Minibinder mutants against HndB

The target is the NADP-reducing hydrogenase subunit HndB.

Target sequence: MKTIQELEEIRKRTFETIKVRREHSGTRIVVAMGTCGIKAGARDVMVSIMETVAEDNLTDVVIAQTGCTGNCDMEPIVEVYRPGQDKVTYVKMTPEKVAKIVKEHLAKGKVVSEYTMNS

Starting binder sequence: DLRIRFLLTKHGIWIIFEDEREVQIIFAKNEDEAAYLIMEEVGGKYAKRHNMSKKEAEQMILEAMDELGRLLAAQ

A model of the two together, with the target as the first chain:
Amino acid sequence: MKTIQELEEIRKRTFETIKVRREHSGTRIVVAMGTCGIKAGARDVMVSIMETVAEDNLTDVVIAQTGCTGNCDMEPIVEVYRPGQDKVTYVKMTPEKVAKIVKEHLAKGKVVSEYTMNS
Amino acid sequence: DLRIRFLLTKHGIWIIFEDEREVQIIFAKNEDEAAYLIMEEVGGKYAKRHNMSKKEAEQMILEAMDELGRLLAAQ
């Protein structure tokens, strides 16, 4: 059982370690998990993102789930936010496709244009 | 209402923040990093979103860390 004072001490000494490895700070990947997205396999897409982020040591990436986008024909939908880039929306995602997005877009900053709505 | 849950894996700790608007999932390599991240998220974004006082945010952080400690001890 920790006190708030002990947690503040941990926070201070951990700051330098976590600061050094926050190379992807501000990067978010968002999966639509509404009723339509669940039927189209959005849960499997979420699991693939988590596994790939952990395997590739992308520890500053924030993964989020939101509700239905209203565009069921294109689900599962995955949105990527990176500092200095406009939001990119990927459609009809699968576990394999989203793993590639993590490796190329999240890790390297390279949009996988073939999976975007404009492809 | 904000809920905080954990998933322990061989790679580390997944911290799951859930409220009415979203589920946010953040990775921590160990308990110290989890403490840092929970304090940053709860003391910042979630305190503002849910209009938490400093004491309310601190209490939520302490409860989350107690839960994580119990889960780690059970491994």
């Amino acid at each position: 059982m920790k006190t708030i004072q002990e947690l503040e001490e941990i926070r201070k000494r951990t700051f330098e370690t976590i600061k050094v490895r926050r190379e992807h700070s501000g990067t978010r990947i968002v999966v639509a998990m509404g009723t339509c997205g669940i039927k189209a396999g959005a849960r499997d897409v979420m699991v693939s993102i988590m596994e790939t982020v952990a395997e590739d040591n992308l520890t500053d990436v924030v993964i989020a789930q939101t509700g239905c986008t209203g565009n069921c024909d294109m689900e599962p939908i995955v949105e990527v936010y990176r500092p200095g880039q406009d939001k990119v929306t990927y459609v009809k995602m699968t576990p394999e496709k989203v793993a590639k997005i993590v490796k190329e877009h999240l890790a390297k900053g390279k949009v996988v244009s073939e999976y975007t709505m404009n492809s | 209402d904000l809920r905080i849950r954990f998933l322990l894996t061989k790679h580390g700790i997944w911290i799951i923040f859930e409220d009415e608007r979203e589920v946010q999932i953040i990775f921590a390599k160990n308990e110290d990093e989890a403490a840092y991240l929970i304090m940053e998220e709860v003391g910042g974004k979630y305190a503002k979103r849910h209009n938490m006082s400093k004491k309310e945010a601190e209490q939520m952080i302490l409860e989350a860390m107690d839960e994580l400690g119990r889960l780690l001890a059970a491994q």

The structures described here are predictions, and every binding outcome is computed from them rather than measured.

Mutant 1. D32M+E58L replaces two acidic residues of the starting binder with hydrophobic ones. D32, in helix 1, rests against target I10, and E58, in helix 2, against target I4. With this pair, the prediction is that the binder may well bind the target less avidly, so the starting design remains the incumbent, the best design so far and the parent of the next mutant. M32 still meets target I10, but L58 has no steady partner and binder M65 loses target L7. The added hydrophobic surface seems to find nothing new to cover, though this mutant alone cannot show which mutation is responsible.

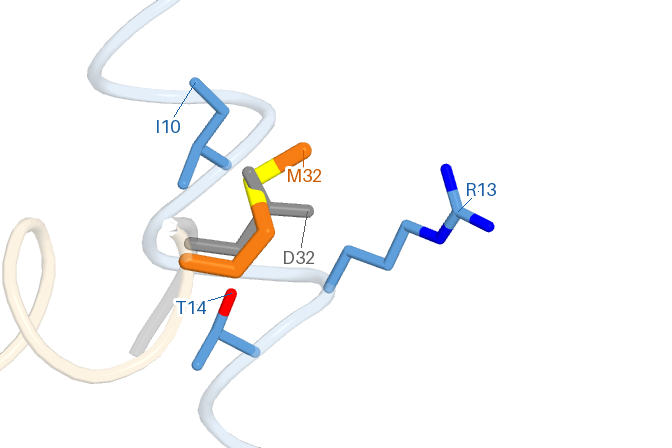
D32M near target I10, R13 and T14, with the old side chain in gray, the new one in orange and target residues in blue. Here and below, any dashes link polar atoms that lie close in one sampled model; the discussion ignores those that don't recur across predictions.

Mutant 2. F27W enlarges an aromatic residue in binder strand 3 that lies against target T59. There is reason to expect that it makes binding neither appreciably stronger nor weaker, and it is not kept. W27 contacts target A54 and N57 and hydrogen bonds to the latter, while binder H11 loses its contact with target A54. The gain and the loss may roughly cancel.

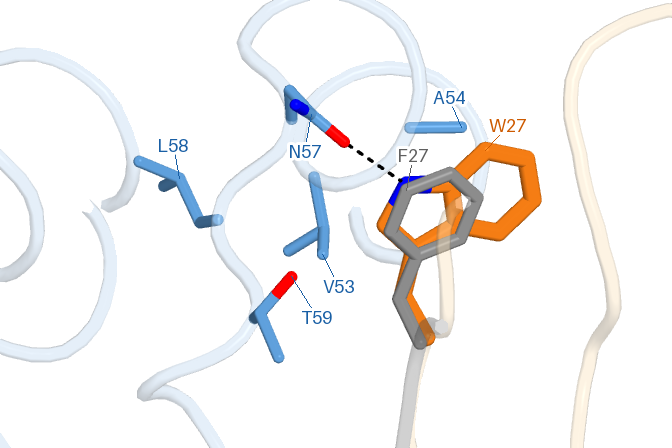
F27W beside target V53, A54, N57, L58 and T59.

Mutant 3. E58L+D66E alters binder helix 2, where E58 touches target I4 and D66 only grazes target M1 and K2. The pair leaves predicted binding essentially unchanged, and the incumbent stays. This time L58 holds on to target I4, and the longer E66 reaches target M1. Binder E31 and M65 settle against target K2, but binder L62 loses target T3 and I4, and M65 loses target L7. Contacts around the target's N-terminus appear to be reshuffled without a net benefit.

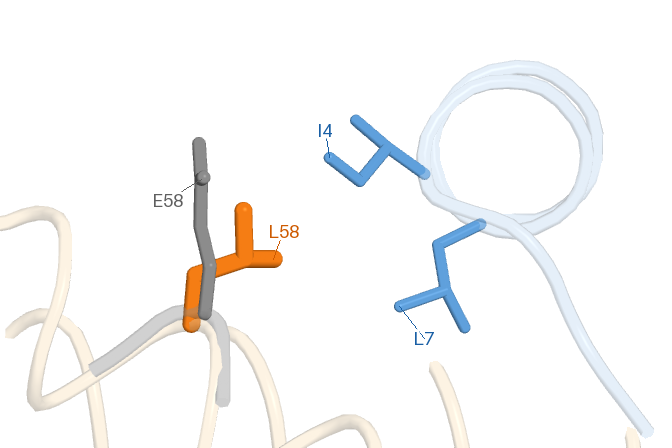
E58L beside target I4 and L7.

Mutant 4. D32I puts a branched hydrophobic side chain in place of the helix 1 aspartate that touches target I10. Following this mutation, the modelled complex shows impaired binding, and D32 is retained. I32 contacts target T14 instead. Binder Y36 loses that same threonine, binder K29 loses target R21, and the salt bridge from binder E31 to target K2 disappears. Taken with mutant 1, this suggests that position 32 suits a small acidic residue better than a hydrophobic one, even with a target isoleucine next to it.

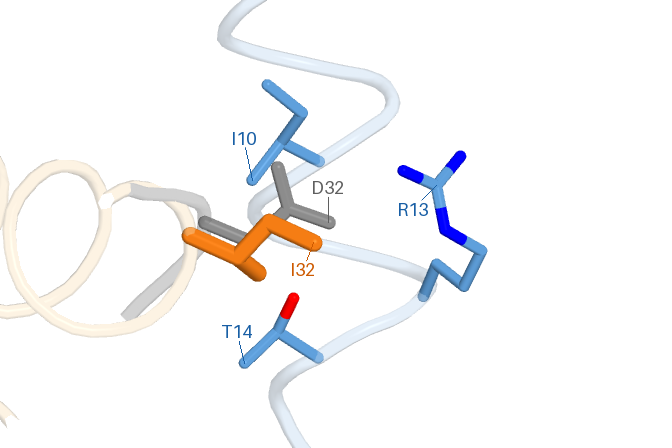
D32I with target I10, R13 and T14.

Mutant 5. W14V shrinks the tryptophan in binder strand 2 that covers target M50, V53 and I63. The variant's predicted affinity for the target decreases, and it is set aside. V14 makes only glancing contact with target M50. The likely reason is reach: an indole ring can span this hydrophobic patch between a target helix and strand, whereas valine leaves most of it uncovered.

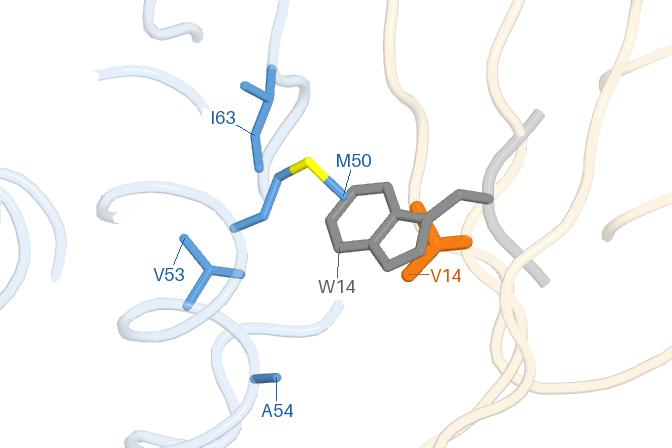
W14V facing target M50, V53, A54 and I63.

Mutant 6. L7F+H11E changes binder L7, a strand 1 residue that just brushes target M50, and binder H11, a loop residue that leans on target A54. The computed effect on binding is unfavorable, so neither mutation is carried forward. Neither F7 nor E11 keeps a steady contact with the target. A carboxylate is plausibly a poorer partner for alanine than a histidine ring is, but the bulkier F7 could also be at fault.

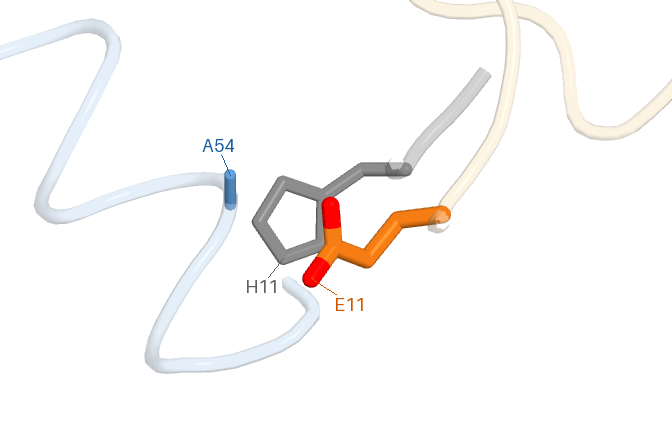
H11E next to target A54.

Mutant 7. Y36R+L62F involves both binder helices. Y36 lies among target R11, T14, F15 and I18, and L62 meets target T3, I4 and L7. With these mutations, the modelled binder may well hold the target less avidly, and the incumbent stands. The binder shifts on the target, and R36 forms a salt bridge with target D60 while pressing close to the like charge of target R22. F62 keeps target I4 and L7. Binder F27 gains target A54 and N57, but binder K29, D32 and E33 lose their packing against target R21, I10 and I18, respectively. Losing the tyrosine's broad fit along the target helix is a likely cost, although its effect is not separated from that of L62F.

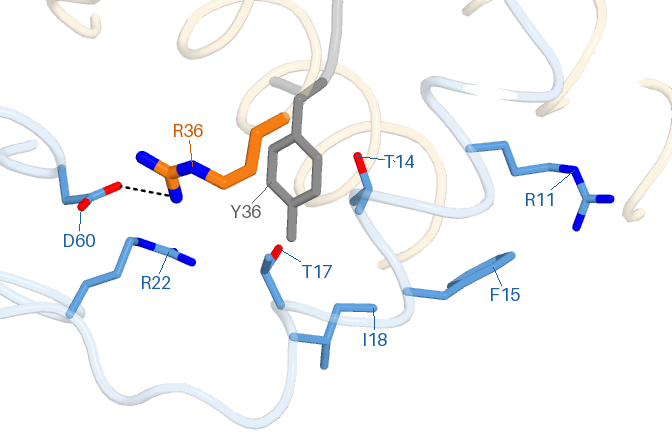
Y36R among target R11, T14, F15, I18, R22 and D60.

Mutant 8. I25Y+E33T changes binder strand 3 and helix 1. I25 touches target M46 and M50 and pairs its backbone with target I63, while E33 touches target I18 and forms a salt bridge with target R21. There is reason to expect that the pair makes binding stronger, and this mutant becomes the incumbent. Y25 preserves the isoleucine's contacts and adds packing and a hydrogen bond with target Q65, whereas T33 only skims target T14 and T59. Binder F27 gains target A54 and N57, and binder K29 moves from target R21 to N57. Tyrosine may suit this site by offering a ring to the methionines and a polar group to the glutamine, but either mutation could account for the gain.

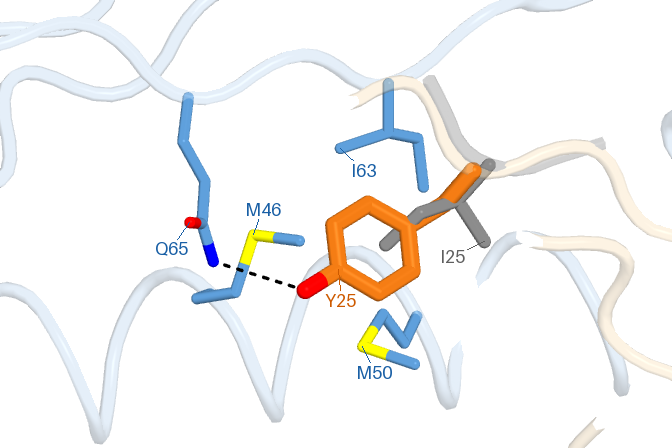
I25Y with target M46, M50, I63 and Q65.

Mutant 9. D66E lengthens an acidic side chain in binder helix 2 that, in the new incumbent, already rests on target M1. It is predicted to leave binding about the same and is not adopted. E66 keeps that contact, and binder L37 picks up target T59. As in mutant 3, the extra methylene seems to matter little at the very end of the target chain.

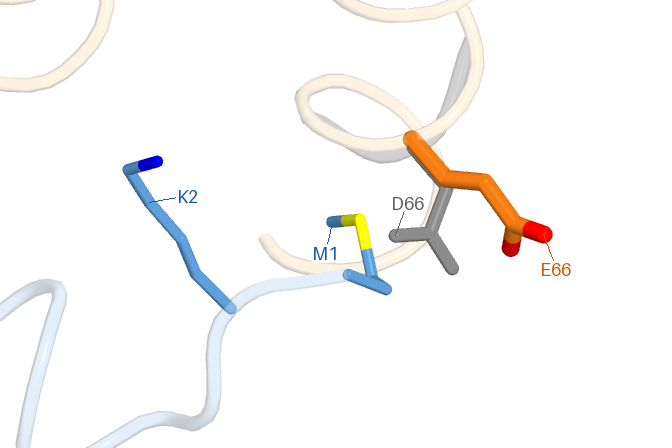
D66E near target M1 and K2.

Mutant 10. K29G+E58L removes a binder loop side chain that touches target N57 and replaces the helix 2 glutamate that touches target I4. Following these mutations, the complex shows much the same computed binding, so the incumbent is unchanged. G29 has no lasting target contact, and L58 stays on target I4. Binder T33 settles against target T59, and binder M65 trades target L7 for K2. Neither original side chain looks essential. Since E58L is tolerated both here and in mutant 3, D32M is the likelier cause of the loss in mutant 1.

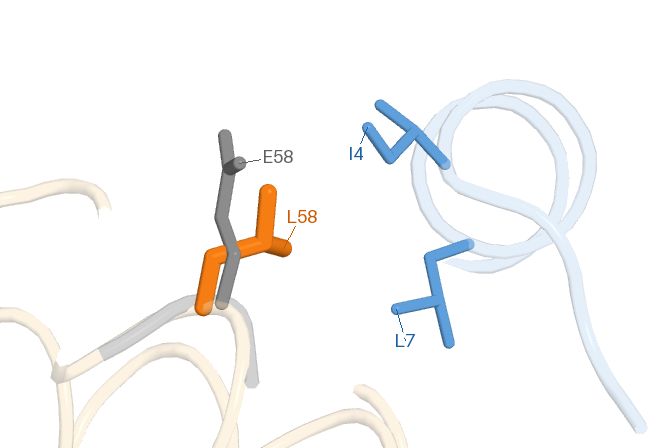
E58L with target I4 and L7.

Mutant 11. V23K+E31A changes binder V23, whose backbone in strand 3 hydrogen bonds to that of target Q65, and binder E31, which in helix 1 now has only marginal contact with target K2. The variant's predicted affinity is roughly maintained, and neither mutation is kept. K23 makes the same backbone bond, while A31 has no steady target partner. Strand pairing uses main-chain atoms, which probably explains why such a different side chain is accepted at position 23.

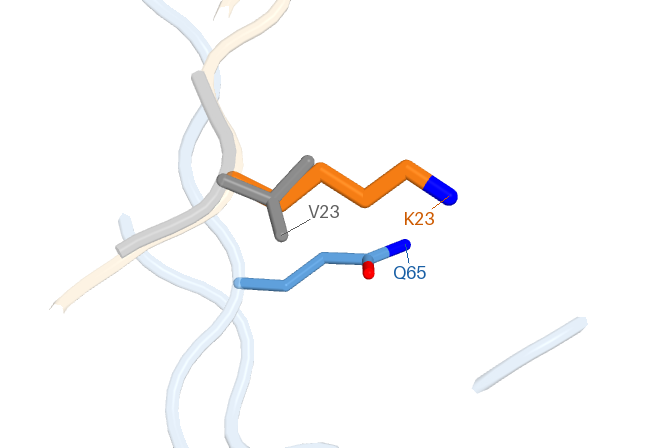
V23K alongside target Q65.

Mutant 12. I26E introduces a charge into binder strand 3, where the isoleucine lies against target V62. Its computed effect on binding is favorable, and it joins I25Y+E33T in the incumbent. E26 still lies against target V62, and the only added contact is elsewhere, between binder M39 and target E8. The contacts do not readily explain this result.

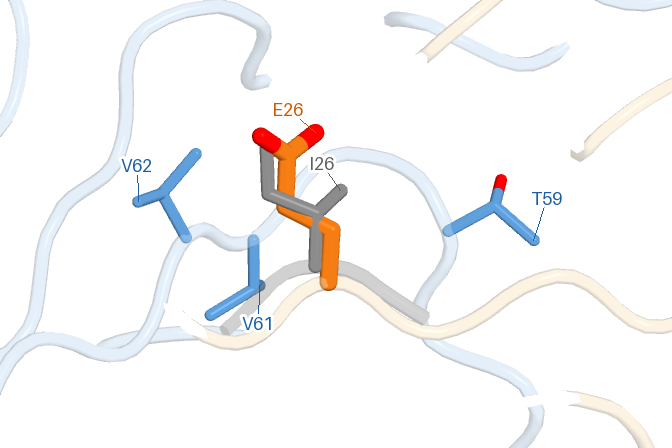
I26E beside target T59, V61 and V62.

Mutant 13. T33E restores the starting glutamate in binder helix 1, where the threonine scarcely reaches target T14. With T33E, the binder may well bind less avidly according to the prediction, so T33 stays. E33 regains target I18 and the salt bridge to target R21, but binder D32 loses a salt bridge that it makes to target R13 in the incumbent. One reading is that the two neighboring bridges favor different placements of the helix, and that the one from D32 is worth more. The reversal also suggests that E33T contributes to the gain in mutant 8.

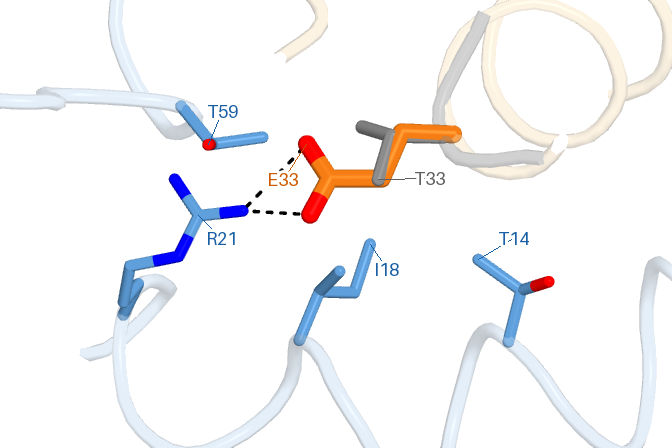
T33E among target T14, I18, R21 and T59.

Mutant 14. Q24W places a large aromatic residue in binder strand 3, where the glutamine hydrogen bonds to target R28 and touches target V62. There is reason to expect stronger binding from this mutation, and it is added to the incumbent. W24 gives up the hydrogen bond and lies across target V62 and A64, and binder K45 is no longer close to the like charge of target R28. Broader cover of the hydrophobic strand surface and relief of that repulsion may both help.

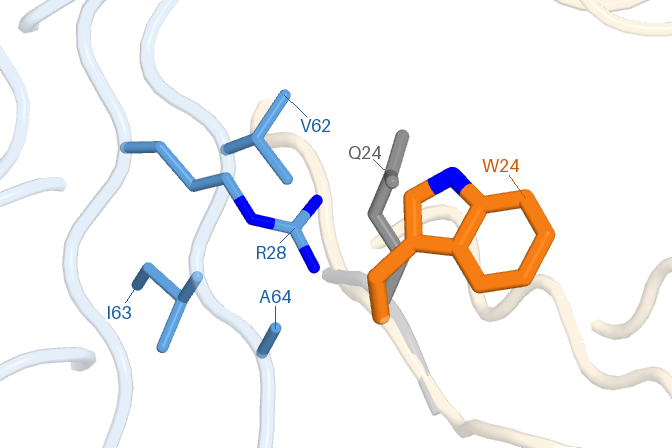
Q24W with target R28, V62, I63 and A64.

Mutant 15. W14N+T33E combines a small polar residue in binder strand 2 with the glutamate in helix 1. In the incumbent, W14 covers target M50, V53 and I63, and T33 lightly brushes target T14, I18 and T59. The pair is predicted to weaken binding greatly and is discarded. N14 retains only target M50, E33 returns to target I18 and R21, and binder F27 loses target N57. T33E alone carries a smaller penalty in mutant 13, so uncovering the hydrophobic patch probably adds to the damage, in line with W14V.

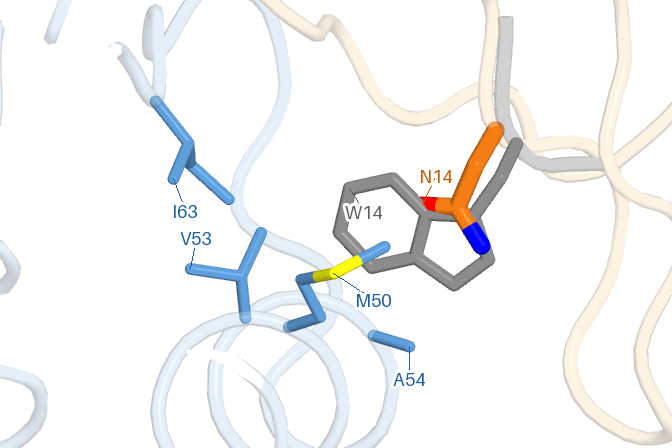
W14N facing target M50, V53, A54 and I63.

Mutant 16. A35R puts a long, positively charged side chain in binder helix 1, where the alanine is only just within reach of target L7 and I10. Following this mutation, the modelled complex shows impaired binding, and A35 is retained. R35 contacts target I10 but comes close to target K2 and R13, both also positive. Binder D32 loses target I10 and binder M39 loses target E8. Binder L62 exchanges target T3 for K2 and L7, and binder Y36 gains a hydrogen bond to target R22. Repulsion and crowding probably outweigh the new contacts.

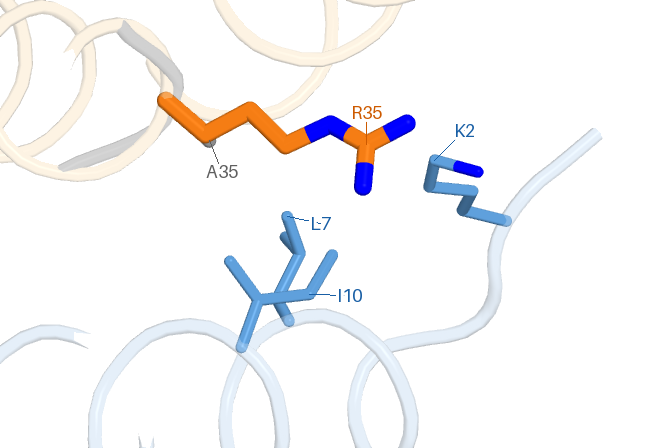
A35R near target K2, L7 and I10.

The best design overall is mutant 14, which carries Q24W+I25Y+I26E+E33T. It is predicted to bind far better than the starting design, and its interface is modelled with confidence.

Final binder sequence: DLRIRFLLTKHGIWIIFEDEREVWYEFAKNEDTAAYLIMEEVGGKYAKRHNMSKKEAEQMILEAMDELGRLLAAQ

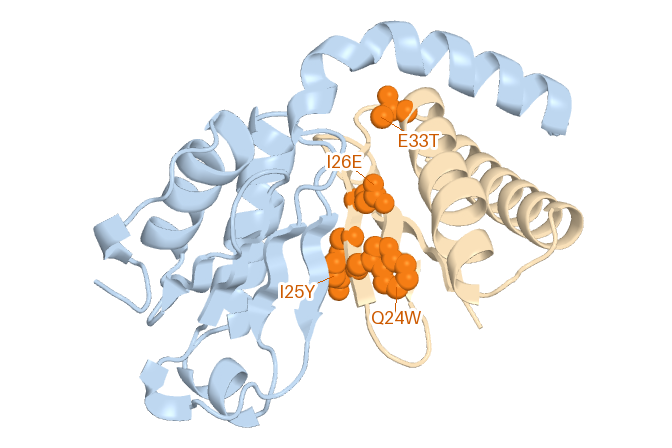
The final complex, with the target in pale blue, the binder in pale orange and the side chains of Q24W+I25Y+I26E+E33T as orange spheres.

The predictions favor a binder whose strand 3 pairs with the target's strand, through backbone hydrogen bonds from binder positions 23 and 25 to target Q65 and I63, with large aromatic side chains around that pairing. Binder W14 over target M50, V53 and I63 and binder W24 over target V62 and A64 have the clearest support. Binder Y25 fits against target M46 and hydrogen bonds to target Q65, though it is never tested alone. Glutamate is preferred to isoleucine at binder position 26 for unclear reasons, despite ending up near the like charge of target D60.

Along the target's N-terminal helix, the favored design keeps binder Y36 and M39 for packing, with salt bridges from binder D32 and E40 to target R13 and R11. Short side chains, threonine and alanine, do better than the long charged ones tried at binder positions 33 and 35. The substitutions tried at binder positions 23, 27, 29, 31, 58 and 66 can be accommodated but bring no predicted gain. The predictions argue against shrinking binder W14, making position 32 hydrophobic, restoring glutamate at 33 or placing arginine at 35, and against the pairs L7F+H11E and Y36R+L62F.